# Nanobody variants against a FlgD/Vpr Ig-like domain

The target is a FlgD/Vpr Ig-like domain-containing protein from unclassified bacteria.

Target sequence: MDVSGLSGVSTPAVRSLDLTLAPNPANPRVVISWNLPQAGHLQTDVFDLAGRRVDRLVDGYREAGPGAVAWNGKDASGRAMSSGVYLVRVESAGLSENRSVTLVR

Starting nanobody, numbered sequentially along its chain: QVQLQESGGGLVQAGGSLRLSCAASGNKFSSDIMGWYRQAPGKEREFVAAIDLSPYSDYADSVKGRFTISRDNAKNTVYLQMNSLKPEDTAVYYCASGVRQYWGQGTQVTVSS

Folding the sequences together gives this model.
């Protein structure tokens, strides 16, 4: 039995998380904003260029609609990260968006 | 989605050079970060180089001064110029988008002594 009969595959207009970052460059604070098209589990992570996760800022259920979280340029232990480029990733319900942020100290 | 295709791998003698290319297709080459990773037999895939749109670039310590990453956004292509190759550089090289999120199929680089 497959699920190919599921109608309502999302239209292109609502398949986005509308991920935005401001300010970029961050000094050192950046607000990461999204618009969740449907309620569900959401993860927001920061990675360095080598692919190591610097911090996981959100990992939990969120309602549909706009949301935001701040990153202060620190890792999960509260240690300040070096100036450089980092990747912010937001994922929910099969959607995934990435944006680079330049951290200035 | 993005589709990534590497090319330019091959057999080269130690001290030689190769230039790898990664052509991106689909709706976004302009992913903010593109990179190169490599995997030798029996080892984990490791970071080699990455570049963003600025461009800001970074390299693994083992390749600094020998490898150069660059991008040509008009051609939707990222490059890895590999100079002064060593047998230790032998690996499958993978292009990646979004920091380990989307991968090409890889291209083999073999450096003989």
């Amino acid at each position: 039995m497959d699920v190919s009969g599921l109608s309502g595959v999302s239209t292109p207009a609502v398949r986005s998380l509308d991920l935005t970052l401001a300010p970029n460059p961050a000094n050192p604070r950046v607000v990461i904003s999204w618009n969740l098209p449907q309620a569900g589990h959401l993860q927001t992570d920061v990675f360095d260029l080598a692919g190591r996760r610097v911090d996981r800022l959100v990992d939990g259920y969120r309602e549909a609609g706009p949301g935001a979280v701040a990153w202060n340029g620190k890792d999960a232990s509260g240690r300040a990260m070096s100036s450089g480029v980092y990747l912010v990733r937001v994922e929910s319900a099969g959607l995934s968006e990435n944006r680079s942020v330049t951290l200035v100290r | 989605q993005v589709q990534l295709q590497e090319s330019g791998g091959g057999l080269v003698q130690a001290g030689g050079s190769l230039r790898l290319s990664c052509a991106a297709s689909g709706n976004k080459f302009s992913s903010d970060i593109m990179g190169w990773y490599r995997q030798a037999p029996g080892k984990e895939r490791e970071f080699v180089a990455a570049i963003d749109l600025s461009p800001y670039s970074d390299y693994a310590d083992s390749v600094k001064g020998r490898f150069t990453i660059s991008r040509d956004n008009a051609k939707n292509t990222v490059y890895l110029q590999m100079n002064s190759l060593k047998p230790e550089d032998t690996a499958v090289y993978y292009c990646a988008s979004g920091v380990r999120q989307y991968w090409g199929q890889g291209t083999q680089v073999t450096v003989s002594s």

All structures and binding effects here are computed predictions, not experimental findings.

## Variant 1

Q: Briefly, what do glutamate in place of Asp52, phenylalanine in place of Tyr56 and alanine in place of Asp58 do to binding?

A: They are predicted to impair it. Originally, these CDR2 residues meet a largely nonpolar patch of the target: Asp52 grazes Val85 and Ser100, Tyr56 rests on Val85, and Asp58 on Leu49. The variant has no reliable pose, leaving the cause unclear.

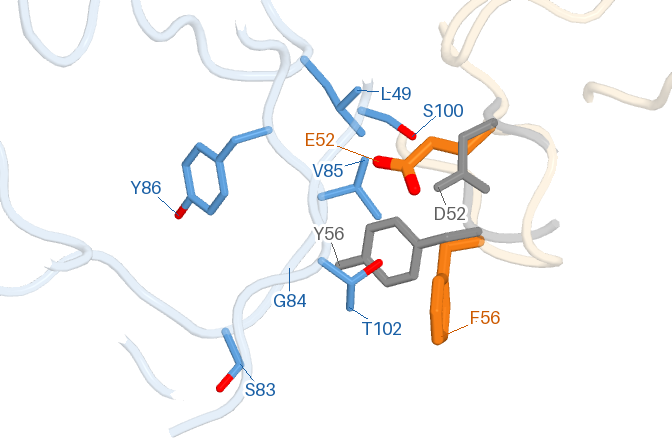
Glu52 and Phe56 overlaid on the earlier pose near target Val85 and Ser100, with old side chains gray, new ones orange and target residues blue. In every panel, a dashed line is a polar contact in that particular model; the text counts only contacts that most of the models share.

## Variant 2

Q: Would tyrosine in place of Phe29, alanine in place of Asp52 and threonine in place of Ser57 be a step backward?

A: No, a large predicted step forward, and this becomes the running best. In CDR1, Tyr29 lies against target Arg99, where phenylalanine made no lasting contact. Ala52 settles onto target Val85, plausibly a better neighbour for a methyl than for a carboxylate, and Thr57 newly brushes target Leu49. Elsewhere, binder Val99 gains target Phe47, while binder Asp32 loses target Arg99 but hydrogen-bonds to Ser100. No substitution can take sole credit.

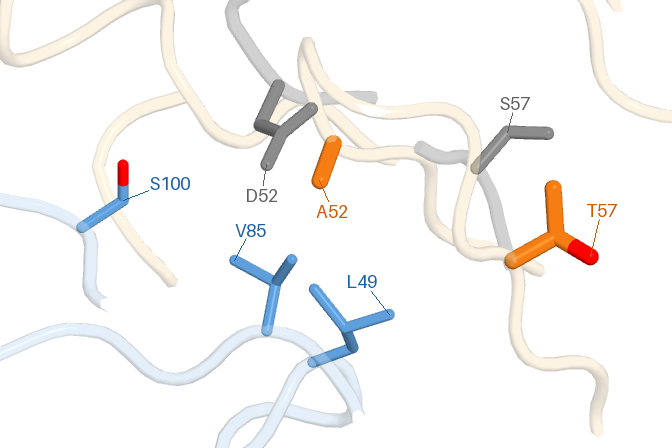
Ala52 and Thr57 with target Leu49, Val85 and Ser100.

## Variant 3

Q: Could histidine in place of Asp32, glycine in place of Ser54 and threonine in place of Val99 cost the binder some grip?

A: Yes, the predicted grip loosens sharply, and no dependable pose emerges. Asp32 had hydrogen-bonded to target Ser100, while Ser54 only skimmed target Val85 and Thr102. Val99, in CDR3, sat against target Phe47, Gly51 and Leu87, greasy surroundings that may disfavor threonine's hydroxyl.

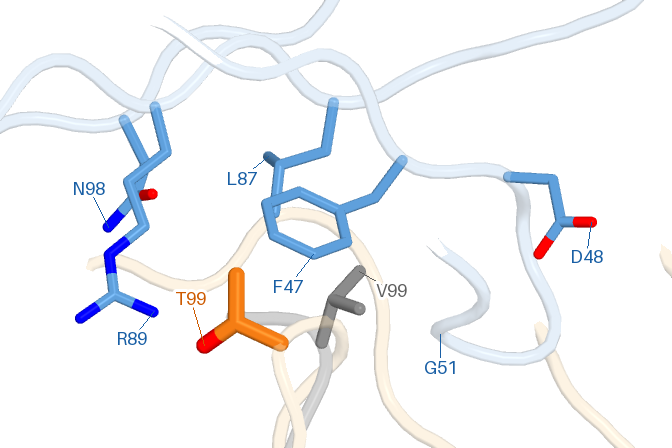
Thr99 replacing valine near target Phe47, Gly51 and Leu87.

## Variant 4

Q: How do asparagine in place of Tyr29, aspartate in place of Gly98 and proline in place of Arg100 alter the interaction?

A: The modelled interaction is greatly diminished. Asn29 loses the contact with target Arg99. In CDR3, Asp98 keeps the backbone hydrogen bond to target Arg89 and adds contact with target Asn98, while Pro100 trades a glancing touch on target Gly51 for one on Arg89. The missing tyrosine is one suspect, though proline could also strain the loop.

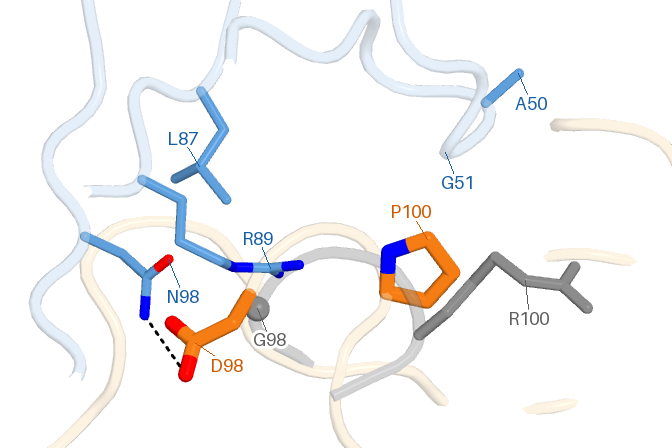
Asp98 and Pro100 near target Gly51, Arg89 and Asn98.

## Variant 5

Q: With phenylalanine in place of Tyr29, glycine in place of Ala50 and tryptophan in place of Arg100, is the binder a weaker or stronger partner?

A: Much weaker, the prediction suggests, with no trustworthy pose. Position 29 gives up the tyrosine that met target Arg99, and position 50 the methyl that met target Leu49. Tryptophan adds a bulky ring where arginine scarcely reached target Gly51. Their effects cannot be separated.

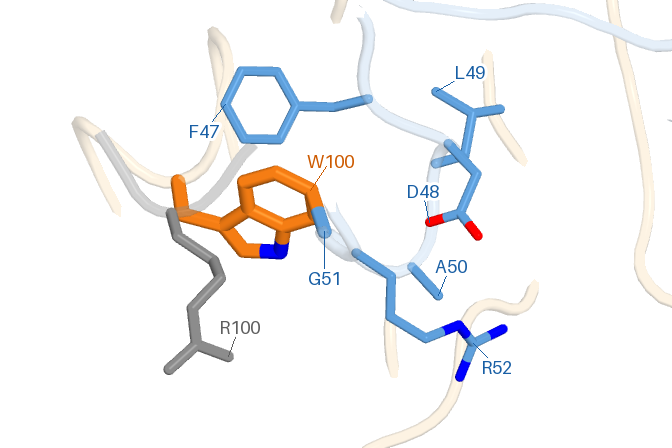
Trp100 replacing arginine near target Ala50, Gly51 and Arg52.

## Variant 6

Q: How is the thermodynamic favorability of binding affected by tyrosine in place of Asp32, serine in place of Gly98 and phenylalanine in place of Val99?

A: It drops steeply in the prediction, and the pose is uncertain. Asp32 had bonded to target Ser100, and the backbones of binder Gly98 and Val99 to target Arg89. Such bonds need a close approach, which larger side chains might obstruct.

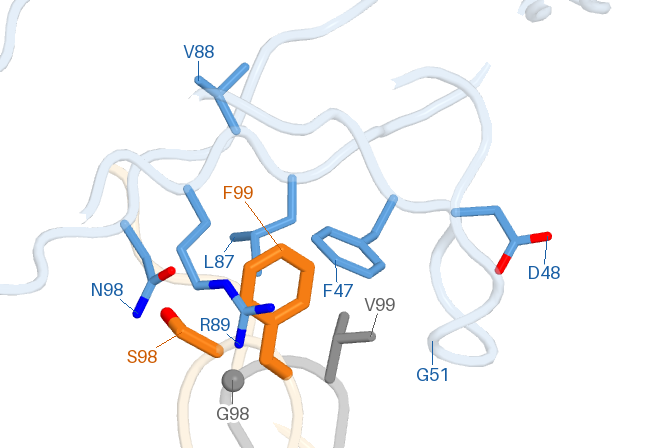
Phe99 and Ser98 near target Phe47, Leu87 and Arg89.

## Variant 7

Q: Briefly, what does alanine in place of Asp58 do to binding?

A: It impairs predicted binding. Alanine touches target Leu49 just as aspartate did, so the contacts do not explain the loss. One possibility is that the negative charge complements nearby target Arg52.

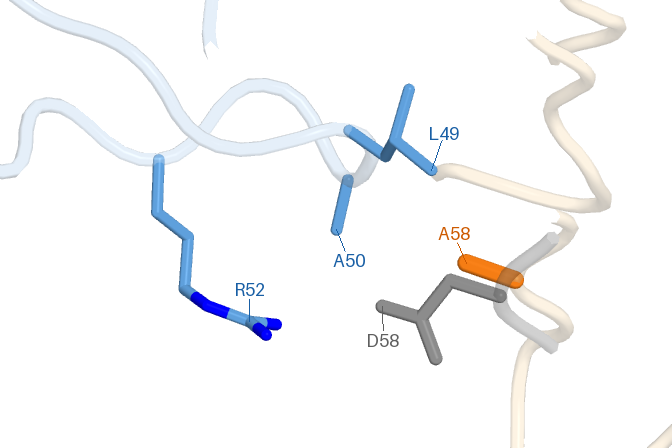
Ala58 replacing aspartate near target Leu49, Ala50 and Arg52.

## Variant 8

Q: Would methionine in place of Ile33, isoleucine in place of Tyr56 and tryptophan in place of Gly98 be a step backward?

A: Yes, predicted binding worsens greatly, leaving no credible pose. Ile33 had nestled among target Leu49, Val85 and Leu87, and Tyr56 covered target Gly84 and Val85. Methionine is greasy too, but longer and more flexible, and tryptophan might crowd the backbone bond to target Arg89.

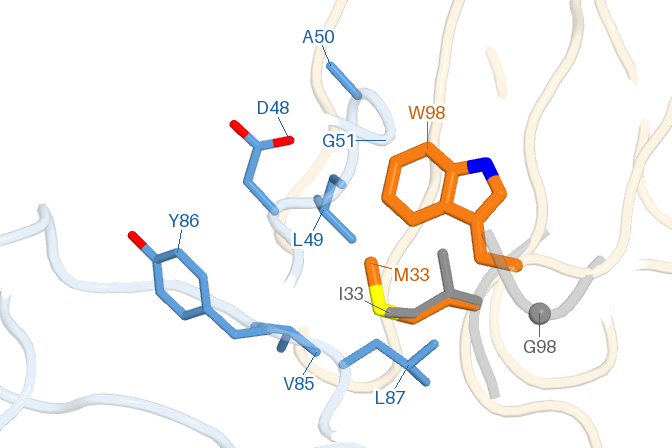
Met33 and Trp98 overlaid on the earlier pose near target Leu49, Val85 and Leu87.

## Variant 9

Q: Could valine in place of Tyr29 cost the binder some grip?

A: Yes, the computed grip loosens greatly. Tyrosine lay against target Arg99, whereas valine finds no stable partner, so this position matters on its own. Phenylalanine and asparagine also missed that contact, suggesting that tyrosine's ring and hydroxyl together suit the arginine.

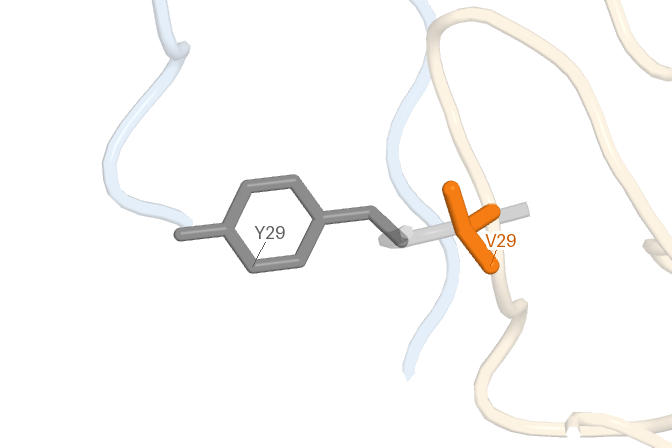
Val29 replacing tyrosine, with the old binder overlaid on the new pose and no target residue close enough to draw.

## Variant 10

Q: How do valine in place of Tyr29, leucine in place of Ile33 and leucine in place of Ala52 alter the interaction?

A: The predicted interaction is much diminished, and no pose is convincing. Val29 is already costly alone, so little can be concluded about the leucines. They reshape the side chains that met target Leu49, Val85 and Leu87.

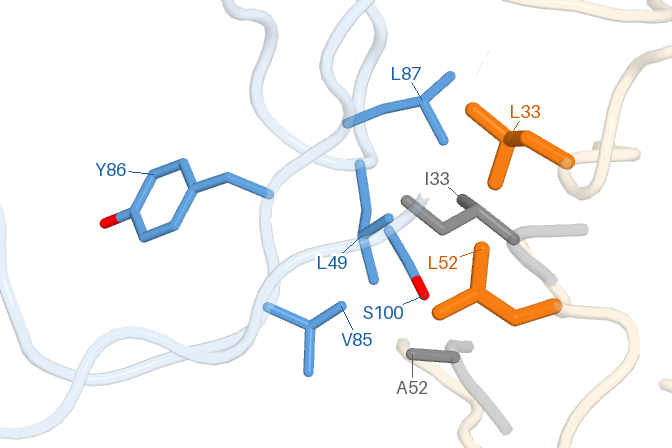
Leu33 and Leu52 near target Leu49, Val85 and Leu87.

## Variant 11

Q: With serine in place of Asp32, leucine in place of Ala52 and phenylalanine in place of Tyr56, is the binder a weaker or stronger partner?

A: Far weaker, by prediction, with its placement unresolved. Serine may be too short to keep aspartate's bond to target Ser100, and leucine too large for alanine's spot against target Val85. Phe56 retains the ring that lay on that valine but drops the hydroxyl.

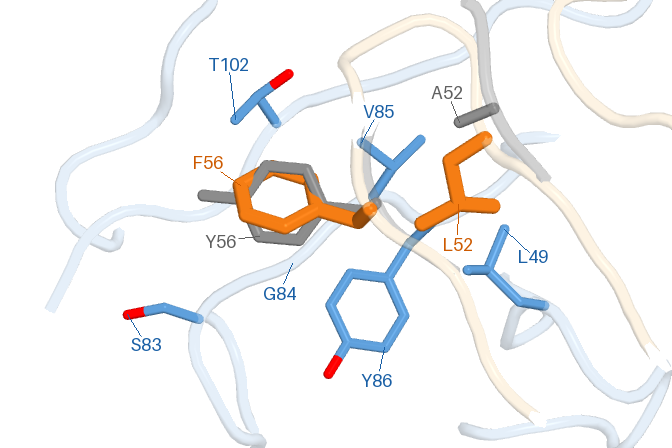
Phe56 and Leu52 overlaid on the earlier pose near target Gly84 and Val85.

## Variant 12

Q: How is the thermodynamic favorability of binding affected by tryptophan in place of Asp32, valine in place of Ile33 and serine in place of Val99?

A: Its computed value falls a long way, and no firm pose remains. The carboxylate that bonded to target Ser100 is gone, and both side chains that touched target Leu87 shrink. Polar and nonpolar contacts may suffer together.

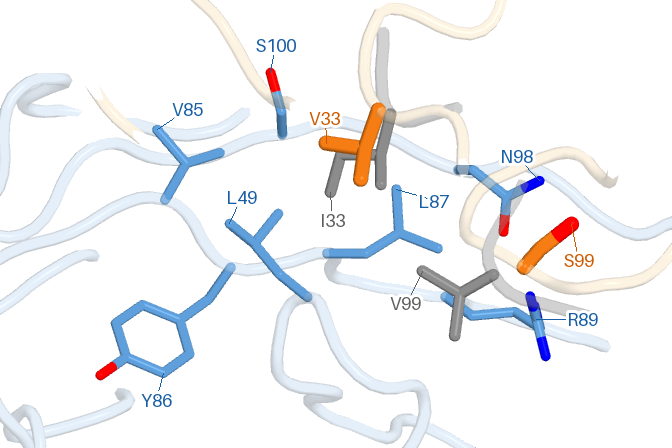
Ser99 and Val33 overlaid on the earlier pose near target Leu49, Leu87 and Arg89.

## Variant 13

Q: Briefly, what does valine in place of Tyr56 do to binding?

A: It has essentially no predicted effect, and the running best keeps tyrosine. Valine loses target Gly84 but still rests on target Val85, so a modest nonpolar side chain appears sufficient here.

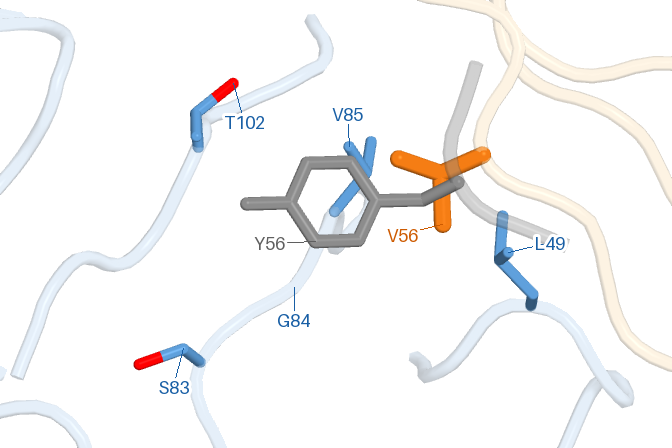
Val56 replacing tyrosine near target Gly84 and Val85.

## Variant 14

Q: Would glutamate in place of Asp32 be a step backward?

A: No, a predicted step forward, and it joins the running best. Glutamate keeps aspartate's hydrogen bond to target Ser100 and adds one to that residue's backbone. Binder Ser30 also gains a bond to target Asn98. The extra methylene probably positions the same charge better against this strand.

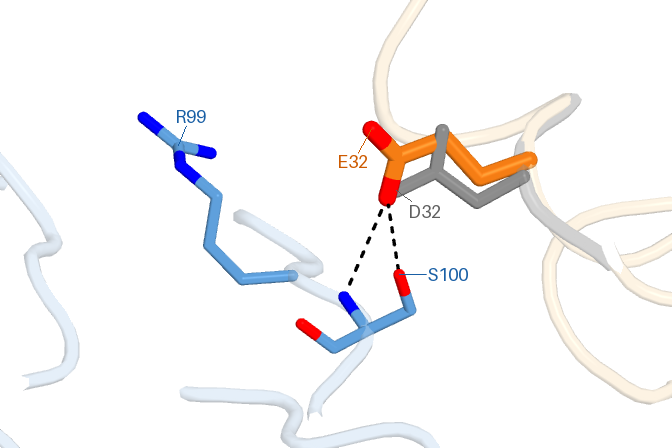
Glu32 replacing aspartate beside target Arg99 and Ser100.

## Variant 15

Q: Could threonine in place of Lys28, threonine in place of Ser31 and asparagine in place of Ser54 cost the binder some grip?

A: No, the modelled grip tightens, and all three enter the running best. CDR1 positions 28 and 31 make no lasting target contact before or after. Asn54 brushes target Val85, as serine did, and also Thr102. Binder Glu32 packs less against target Ser100 but keeps its hydrogen bonds. These contacts do not explain the gain.

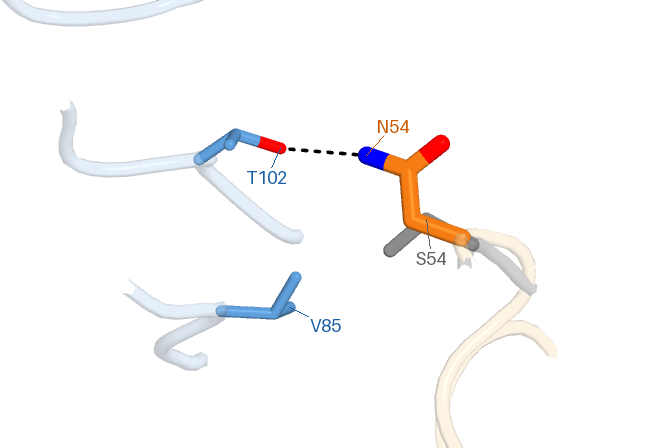
Asn54 replacing serine near target Val85 and Thr102.

## Variant 16

Q: How do valine in place of Ala50, tryptophan in place of Ala52 and asparagine in place of Arg100 alter the interaction?

A: The predicted interaction is severely diminished, without a reliable pose. The CDR2 alanines had fitted against target Leu49 and Val85, respectively, and larger groups may hold the surfaces apart. Binder Arg100 had only grazed target Gly51.

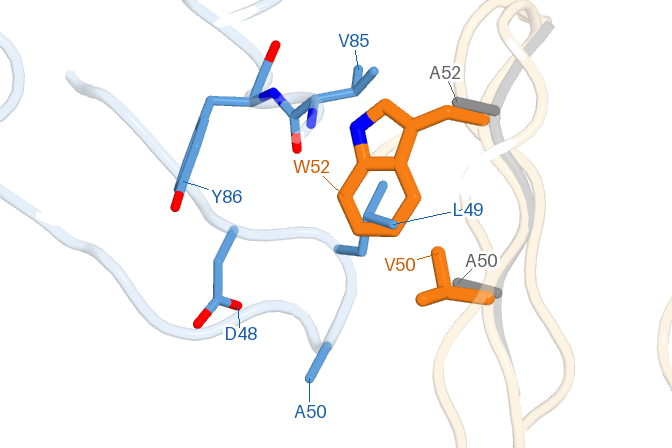
Trp52 and Val50 overlaid on the earlier pose near target Leu49 and Val85.

## Variant 17

Q: With serine in place of Glu32, asparagine in place of Asp58 and tyrosine in place of Gly98, is the binder a weaker or stronger partner?

A: Much weaker, it appears from the model, which finds no secure pose. In the running best, Glu32 bonds to target Ser100 and Asp58 forms a salt bridge with target Arg52. Both charges disappear, and tyrosine adds bulk beside the backbone bond to target Arg89.

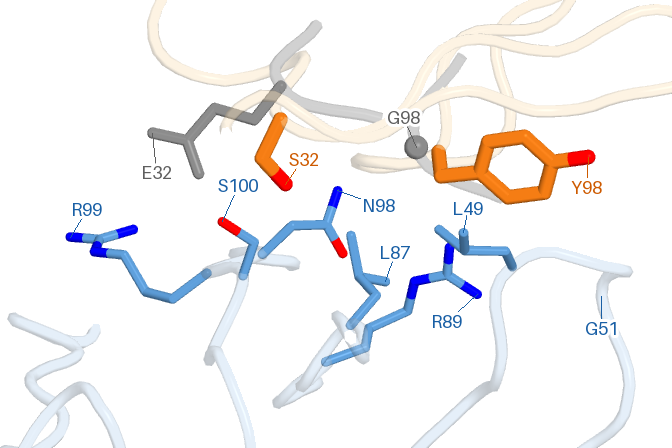
Tyr98 and Ser32 overlaid on the earlier pose near target Arg89, Asn98 and Ser100.

## What the target wants

The best design is variant 15, which also carries the substitutions of variants 2 and 14. It has a confidently modelled interface and is predicted to bind far better than the starting nanobody.

Final sequence: QVQLQESGGGLVQAGGSLRLSCAASGNTYSTEIMGWYRQAPGKEREFVAAIALNPYTDYADSVKGRFTISRDNAKNTVYLQMNSLKPEDTAVYYCASGVRQYWGQGTQVTVSS

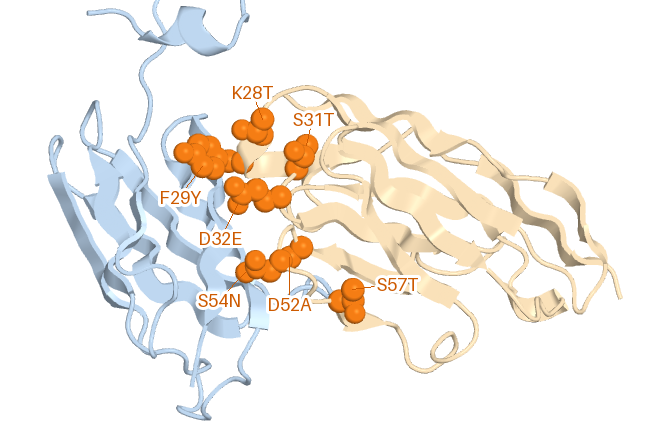
The whole final complex, with the target pale blue, the binder pale orange and side chains that differ from the start as orange spheres.

The predictions favor compact nonpolar side chains over the target's hydrophobic patch. Binder Ile33 and Val99 share target Leu87, binder Ala50 and framework Phe47 meet target Leu49, and binder Ala52 meets target Val85. Binder position 56 accepts tyrosine or valine.

Around that patch, single substitutions support tyrosine at binder position 29 against target Arg99, glutamate at 32 bonding to target Ser100, and aspartate at 58 beside target Arg52. The backbones of binder Gly98 and Val99 hold target Arg89, while binder Gln101 hydrogen-bonds to target Ser96 and Asn98.

The predictions argue against replacing binder Tyr29 with a small residue or removing the charge at 58. They also disfavor bulk at binder positions 50, 52 and 98, polar residues at 99 and nonacidic residues at 32, although those warnings rest only on combined substitutions.